The target was Receptor-like protein 12 isoform X1 from Rhizophora mucronata, possibly one domain of it: MEVLDLYWNNFQNNILLSLGEITSLRSLNLSSNNFKGSFPVEELKALEHLETLDVSSNDFSDPPKVQDFKSWKNLIILNLEGNVFNNNILPFVSTLTSLKTLNLGWNNLGASVSAIGIVIL

The starting binder was a 126-residue nanobody: QVQLVESGGGSVQAGGSLRLSCAASGNTSSILIMGWFRQAPGKEREGVAALFVGSGLTYYADSVKGRFTVSLDNAKNTVYLQMNSLKPEDTALYYCAALVAVTDPETGDYDTEDYWGQGTQVTVSA

Folding the sequences together gives this model.
């Protein structure tokens, strides 16, 4: 399985470990669910072939605890739109060196991100 | 912990070009994003362009897309803003800014801090 689309469901964090077992995934869409808390690096880090990840329109708020993240070397597209992240997600995002598309719109990156964060993202 | 020094501002006629430079020093390995802001007289500061240091991903304000290019020389820790096809409305004080990762020494949690240069004036005459 290389593509899994779970768009528009009522999933919660309890499925994330099981999704992390599908290590052949290249594209994972979790948009419009009920995920919350920390961005799920610990659950999904084994997805080493991941090229596209969409977690938009959830309730994620916190960065992963692992800041020296070395997986997802093929991740090109990351959509974080419509969550409640603040600018402390940015150190994690900066570890993703292959990224070509990043969407951080409709989050809580306001004035605390500085004028850079508001205009840039 | 990070110092930013801008250079390259000046006066030019409409249609001309300028290249701004921003040299970063200090703890430059913690820089996540470098970018350019500007403030014209009587207006609020606005973002112009930015670059993620790790990925090279760039963003631009709509008013400068296609005319301005941000780039990074990692060896020199220097970000550039190439400004082409300049217009009188580009007249402003241009600031370099850096978003820097900081770590809480007690918890190990990440946060960010903003660092700003002193600004360099760009004046575009009709």
């Amino acid at each position: 399985m290389e593509v899994l689309d779970l768009y528009w469901n009522n999933f919660q964090n309890n499925i994330l470990l099981s999704l992390g077992e599908i290590t052949s995934l290249r594209s994972l869409n979790l948009s419009s669910n009920n995920f919350k808390g920390s961005f799920p690096v610990e659950e999904l880090k084994a997805l080493e072939h991941l090229e596209t990840l969409d977690v938009s329109s959830n309730d994620f708020s916190d960065p992963p605890k692992v800041q020296d993240f070395k997986s997802w070397k093929n991740l090109i597209i990351l959509n974080l739109e419509g969550n409640v992240f603040n600018n402390n997600i940015l150190p994690f995002v900066s570890t993703l060196t292959s990224l070509k598309t990043l969407n951080l719109g409709w989050n809580n990156l306001g004035a605390s991100v500085s004028a850079i964060g508001i205009v840039i993202l | 912990q990070v110092q930013l020094v801008e250079s390259g501002g000046g006066s030019v006629q409409a249609g001309g070009s300028l290249r701004l430079s921003c040299a970063a020093s200090g703890n430059t390995s913690s820089i996540l994003i470098m970018g350019w802001f500007r403030q014209a007289p009587g207006k609020e500061r606005e973002g112009v362009a930015a670059l993620f240091v790790g990925s090279g991903l760039t963003y631009y304000a709509d008013s400068v897309k296609g005319r301005f290019t941000v780039s990074l020389d990692n060896a020199k820790n220097t970000v550039y803003l190439q400004m082409n096809s300049l217009k009188p409305e580009d007249t402003a004080l241009y600031y370099c800014a850096a978003l820097v990762a900081v770590t809480d020494p007690e918890t190990g949690d990440y946060d960010t801090e903003d660092y700003w240069g002193q600004g360099t004036q760009v004046t575009v005459s009709a």

The site was a largely nonpolar surface that included target Leu90, Pro91 and Ala115 in helices, Leu102 in a strand and Ile116 in a loop. All three CDRs and part of the nanobody framework met it. Residues are numbered sequentially along each chain, not by an antibody scheme.

Every structure and binding outcome here was computed, and none came from an assay. Each step edited the best binder so far, called the incumbent.

The first step made Tyr59→Trp in CDR2 and Asp114→Gln in CDR3, and predicted affinity worsened. Tyr59 had only grazed target Ile120 and Leu121, whereas tryptophan lay against target Val119 and hydrogen-bonded to its backbone. Gln114 brushed target Ser112, where aspartate had no steady partner. Elsewhere, binder Leu99 left target Leu90 and binder Asp109 lost its salt bridge to target Lys65, which may have outweighed the gains.

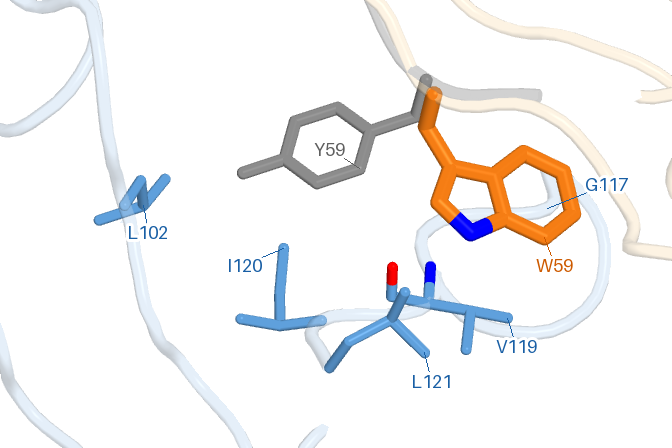
Tyr59→Trp near target Val119, Ile120 and Leu121, with the old side chain gray, the new one orange and target residues blue. Dashes in these pictures mark polar contacts in a single prediction; some don't hold up in repeat predictions, and the text doesn't count them.

What Leu32→Tyr in CDR1 and Leu57→Tyr in CDR2 did to predicted binding was weaken it greatly. Leu32 had rested on target Leu90, Pro91 and Ser94, and Leu57 on target Lys100 and Leu102. The edited binder could not be placed reliably, so crowding by the larger rings was only a guess.

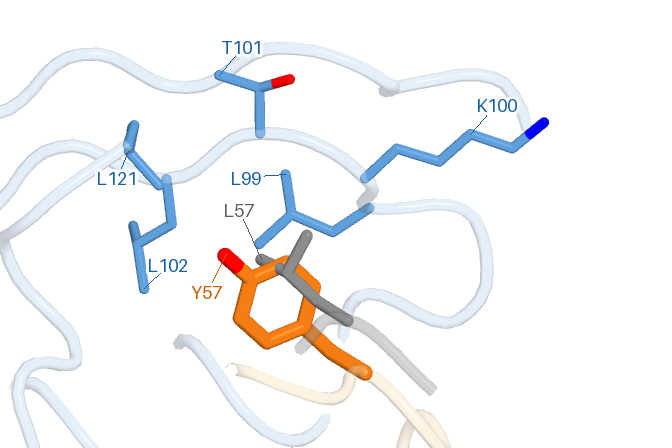
Leu57→Tyr beside target Leu99, Lys100 and Leu102.

Versus the incumbent, Ala50→Pro with Leu57→Tyr, both in CDR2, was predicted to bind far worse. Ala50 had lightly touched target Ile116, and again no trustworthy complex emerged. Tyr57 was common to both failures, but proline could also have distorted the backbone.

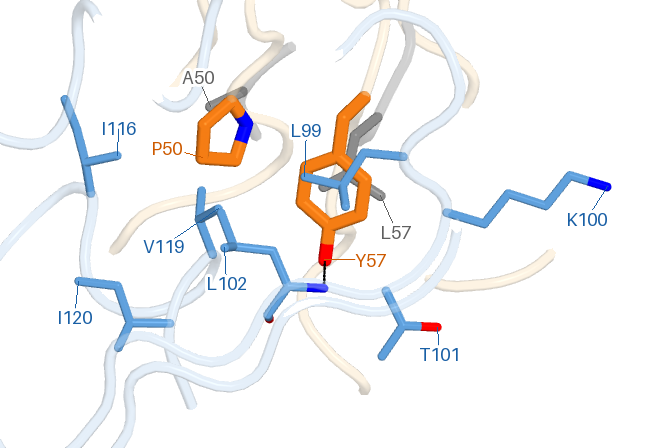
Leu57→Tyr and Ala50→Pro with target Lys100, Leu102 and Ile116.

The modeled complex suggested that Tyr110→Asp and Asp114→Val, both in CDR3, loosened binding. Asp110 kept the tyrosine's contact with target Pro91 but not with Gln67, and Val114 only skimmed target Ser112. Binder Leu57 also came off target Leu102, so packing was lost with little in return.

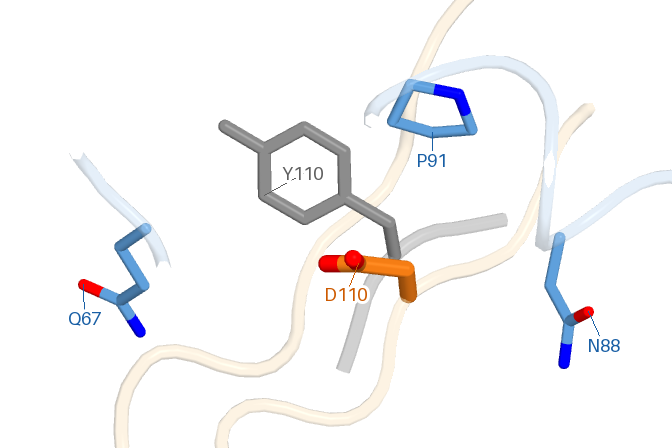
Tyr110→Asp near target Gln67, Asn88 and Pro91.

Next came Tyr59→Val and Asp114→Ser, and computed affinity fell. The short valine scarcely reached target Ile116 and Val119, and serine did no more at target Ser112. CDR3 gained hydrogen bonds to target Gln67, but lost the salt bridge and the hydrogen bond from binder Thr112 to target Asn87.

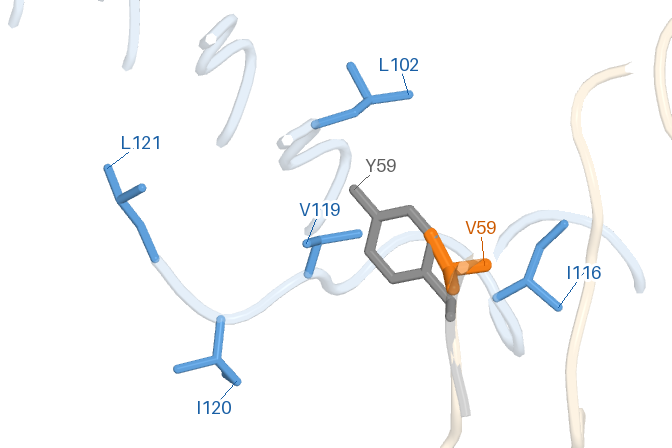
Tyr59→Val among target Leu102, Ile116 and Val119.

What Tyr110→Asp alone did to predicted binding was leave it about as it was. Packing on target Gln67 and Pro91 gave way to glancing contact with Asn88 and Pro91, and the salt bridge disappeared. Neither ring nor bridge therefore seemed essential, which cast suspicion on Asp114→Val in the earlier pair. The edit was not kept.

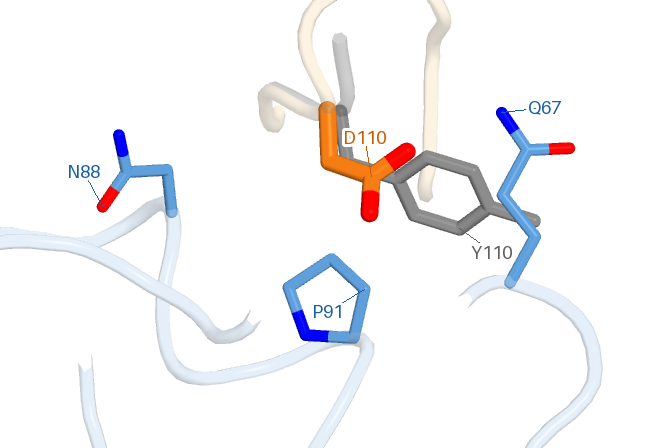
Tyr110→Asp with target Gln67, Asn88 and Pro91.

Versus the incumbent, Phe52→His with Leu57→Gly in CDR2 was expected to bind far worse. Both original side chains had leaned on target Leu102. There was no dependable structure to inspect afterward, but a polar ring and a missing side chain plausibly left that leucine uncovered.

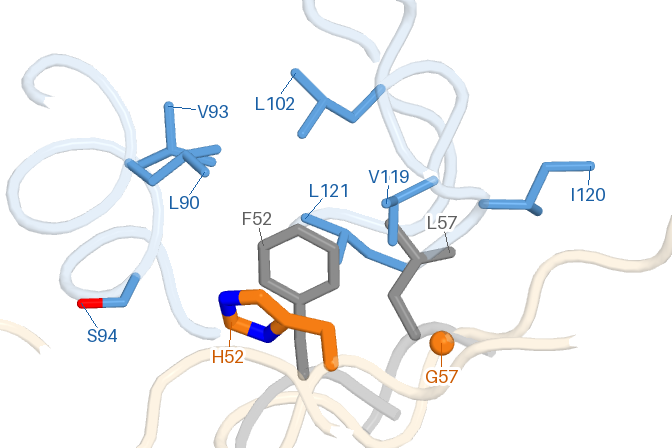
Phe52→His and Leu57→Gly near target Leu90, Val93 and Leu102.

The model suggested that Ser55→Tyr in CDR2 loosened binding. Serine had touched target Thr97, and tyrosine added target Ser94, Leu96 and a hydrogen bond to the Val93 backbone. These richer local contacts did not explain the result, though binder Thr112 lost its hydrogen bond to target Asn87.

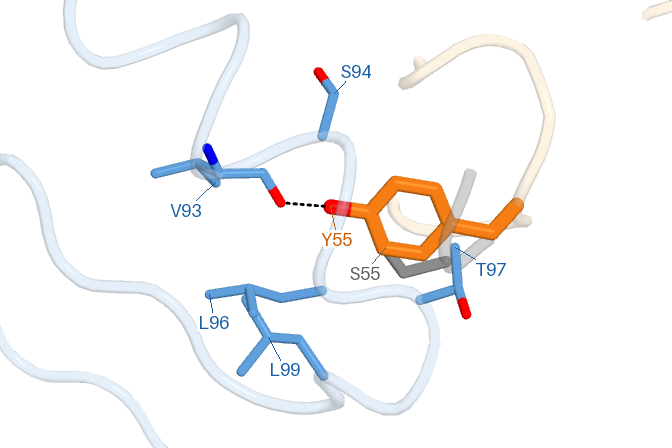
Ser55→Tyr beside target Val93, Ser94, Leu96 and Thr97.

With Ala101→Tyr in CDR3, predicted affinity worsened. The ring sat on target Pro91 as alanine had, so its bulk found no new partner. Binder Leu57 gained target Leu99, but binder Tyr110 lost target Gln67, perhaps because CDR3 had to make room.

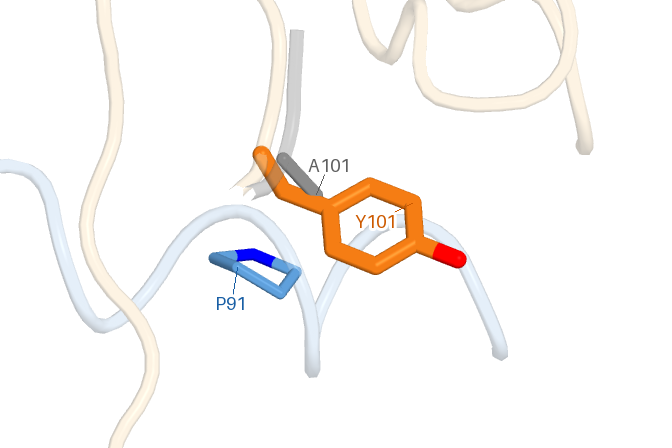
Ala101→Tyr beside target Pro91.

What Tyr59→Phe and the CDR3 edit Thr112→Val did to predicted binding was strengthen it. Phe59 settled on target Leu102 and Val119, where tyrosine had hardly engaged the surface. Val112 gave up the hydrogen bond to target Asn87 but stayed against it and reached Pro91. Binder Phe52 gained target Val93, while binder Leu32 left target Leu90 and the salt bridge broke. Each edit removed a hydroxyl while roughly preserving shape, which probably eased burial on a nonpolar surface. Neither was tested alone, and both entered the incumbent.

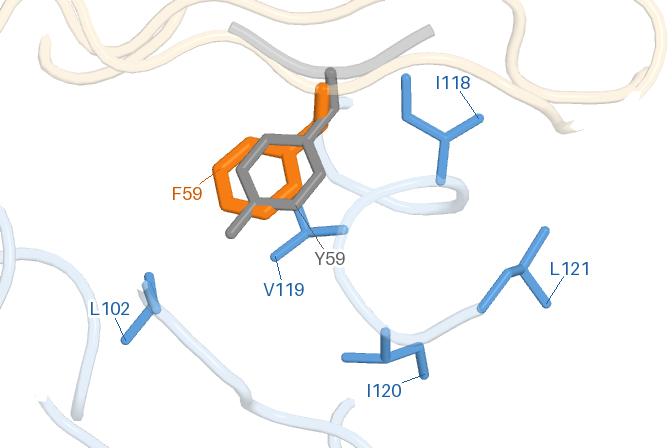
Tyr59→Phe among target Leu102, Ile118 and Val119.

Versus this new incumbent, Ile33→Val in CDR1 with Phe59→Leu was predicted to bind far worse. Ile33 had spanned target Leu90 and Ile116, but valine only grazed Ile116. Leu59 kept no steady contact at all. The binder shifted, and the contacts it picked up elsewhere apparently could not compensate for two smaller side chains.

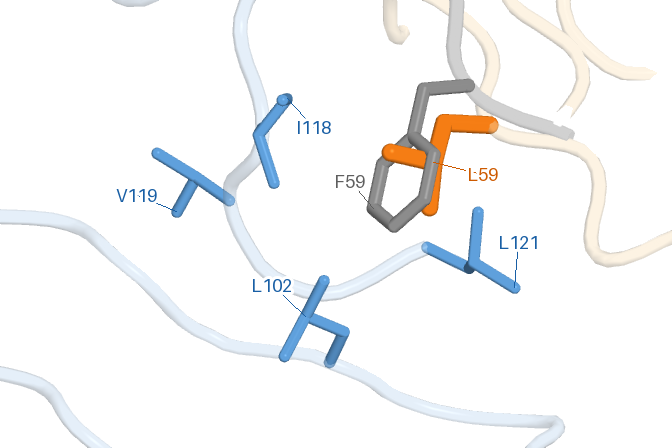
Phe59→Leu near target Leu102, Ile118 and Val119.

The modeled complex suggested that Leu32→Val and Phe59→His loosened binding. Val32 kept target Ser94 but lost Pro91, and His59 exchanged target Leu102 and Val119 for Ile118 and Leu121 as the binder moved. The salt bridge returned, but seemed a poor substitute for the former packing.

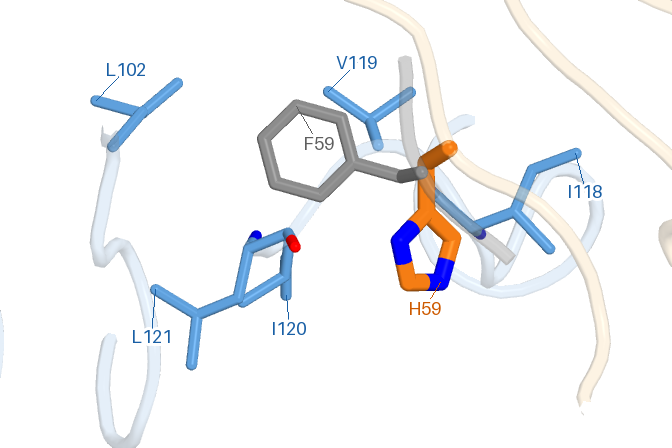
Phe59→His with target Leu102, Ile118, Val119 and Leu121.

The next step made Ala97→Trp at the base of CDR3, and predicted affinity improved. Alanine had made no lasting contact, whereas the indole reached target Ser112, Val113 and Ile116. The binder resettled, bringing its Phe37, Ala50 and Leu99 against that same stretch, although its Ile33 left target Ile116. Bulk probably helped here because there was space to fill. Trp97 was carried forward.

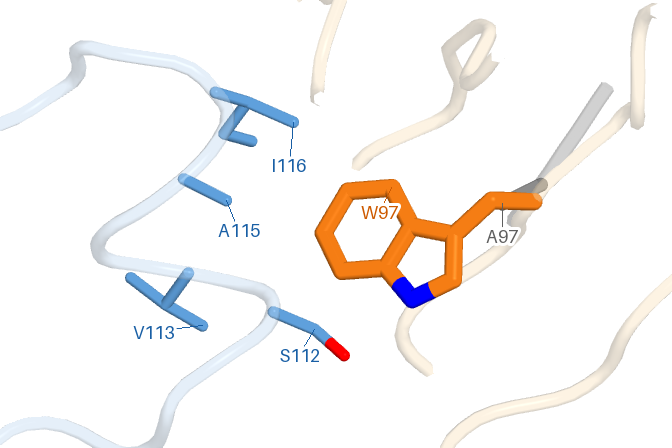
Ala97→Trp beside target Ser112, Val113 and Ile116.

What Asp114→Ser did to computed binding was weaken it. In this incumbent, Asp114 hydrogen-bonded to target Ser112, while serine found no stable partner. No other contact changed, suggesting that the carboxylate's reach or charge mattered.

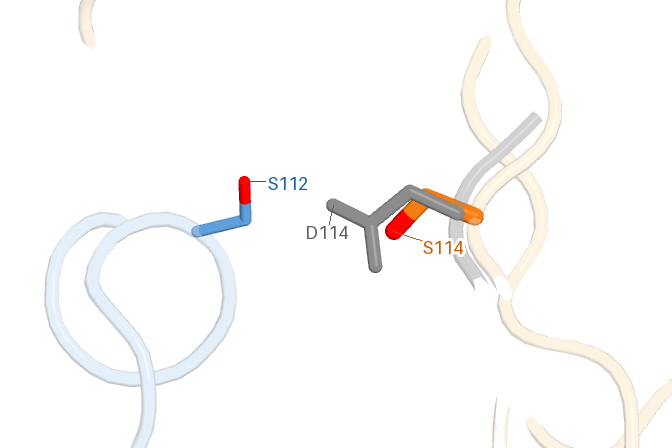
Asp114→Ser near target Ser112.

Versus the incumbent, Ala50→Met with Asp114→Glu was predicted to bind better. Methionine kept target Ile116 and extended to Val113, and glutamate preserved the hydrogen bond to target Ser112. Binder Phe59 gained target Ile120, while binder Phe37 and Phe52 shed some packing. A flexible nonpolar chain plausibly suited this patch, though the credit could not be divided. Both edits were kept.

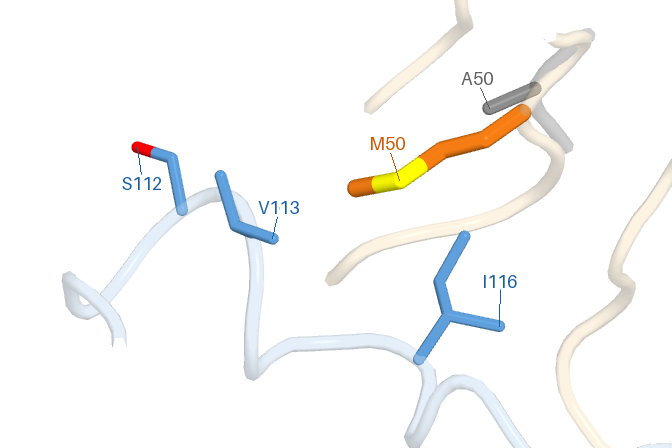
Ala50→Met with target Ser112, Val113 and Ile116.

The model suggested that Leu32→Ile and Tyr110→Asp left binding essentially unchanged. Isoleucine covered target Leu90, Pro91 and Ser94 as leucine had. Asp110 kept target Pro91 and lost Gln67, a contact that again looked dispensable. The incumbent stayed.

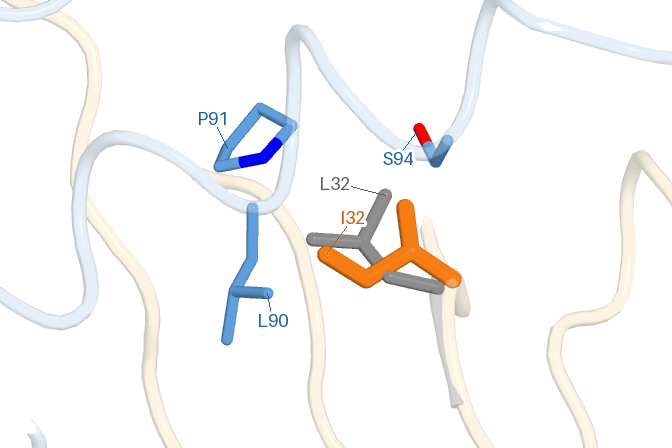
Leu32→Ile beside target Leu90, Pro91 and Ser94.

With Phe52→Leu and Trp97→Met, predicted affinity dropped sharply. Phe52 had pressed on target Leu90, Leu102 and Ile118, but leucine merely brushed Val93 and Leu102. Met97 lost target Val113 and scarcely met Ser112. New contacts by binder Tyr110 did not make up the difference, so at least one of the lost rings appeared important.

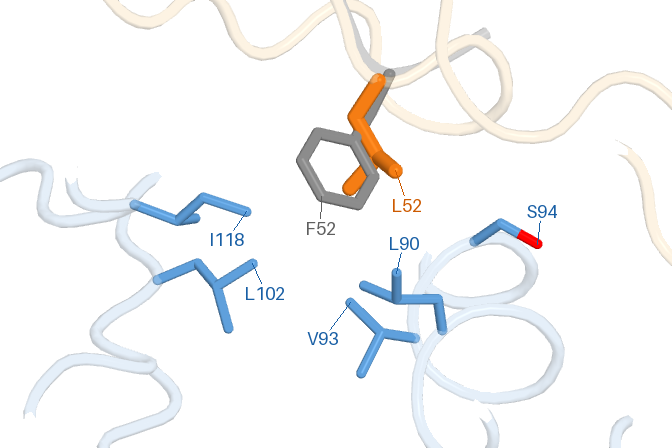
Phe52→Leu among target Leu90, Val93, Leu102 and Ile118.

What Leu32→Ile alone did to modeled binding was leave it about the same. The isomer again held target Leu90, Pro91 and Ser94. Binder Met50 traded target Val113 for Ile118, and binder Leu99 also left Val113, with no evident net cost. The edit was not adopted.

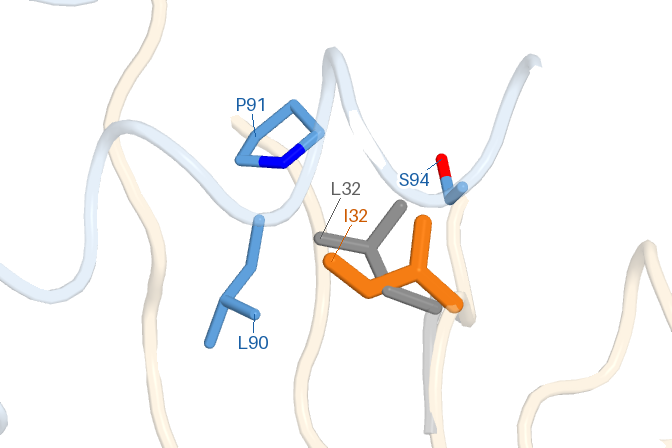
Leu32→Ile with target Leu90, Pro91 and Ser94.

The best design carried Ala50→Met, Tyr59→Phe, Ala97→Trp, Thr112→Val and Asp114→Glu. Its interface was modeled with confidence, and it was predicted to bind far better than the start. Its sequence was: QVQLVESGGGSVQAGGSLRLSCAASGNTSSILIMGWFRQAPGKEREGVAMLFVGSGLTFYADSVKGRFTVSLDNAKNTVYLQMNSLKPEDTALYYCWALVAVTDPETGDYDVEEYWGQGTQVTVSA

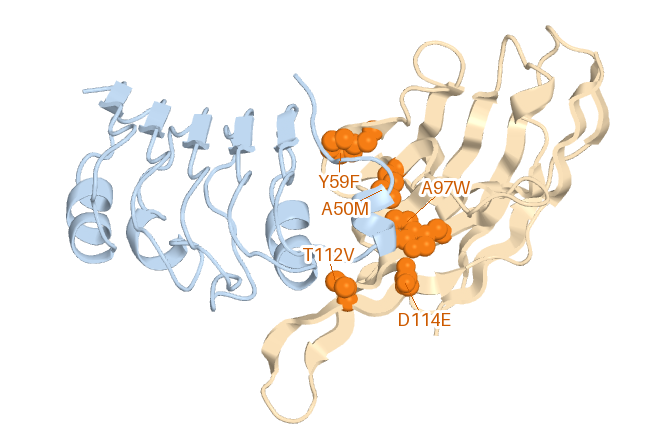
The whole final complex, with the target pale blue, the binder pale orange and the side chains that differ from the start as orange spheres.

Overall, the predictions favored well-fitted nonpolar cover of this target. In the binder's CDR2, that meant phenylalanines at 52 and 59 and leucine at 57, gathered around target Leu102 and the Ile118 to Ile120 loop. Binder Met50 and Trp97 supplied long or broad side chains near target Val113, with an acidic residue at 114 bonding to target Ser112. Around target Leu90 and Pro91, the favored binder had leucine or isoleucine at 32, together with Ile33, Leu99 and Val112. Its position 110 tolerated aspartate, and the salt bridge to target Lys65 appeared unnecessary.

The predictions disfavored tyrosine at binder positions 55 and 101 and serine at 114. On the less certain evidence of paired edits, they also argued against tyrosine at 32 or 57, proline at 50, tryptophan at 59, and smaller or more polar replacements for the main nonpolar side chains.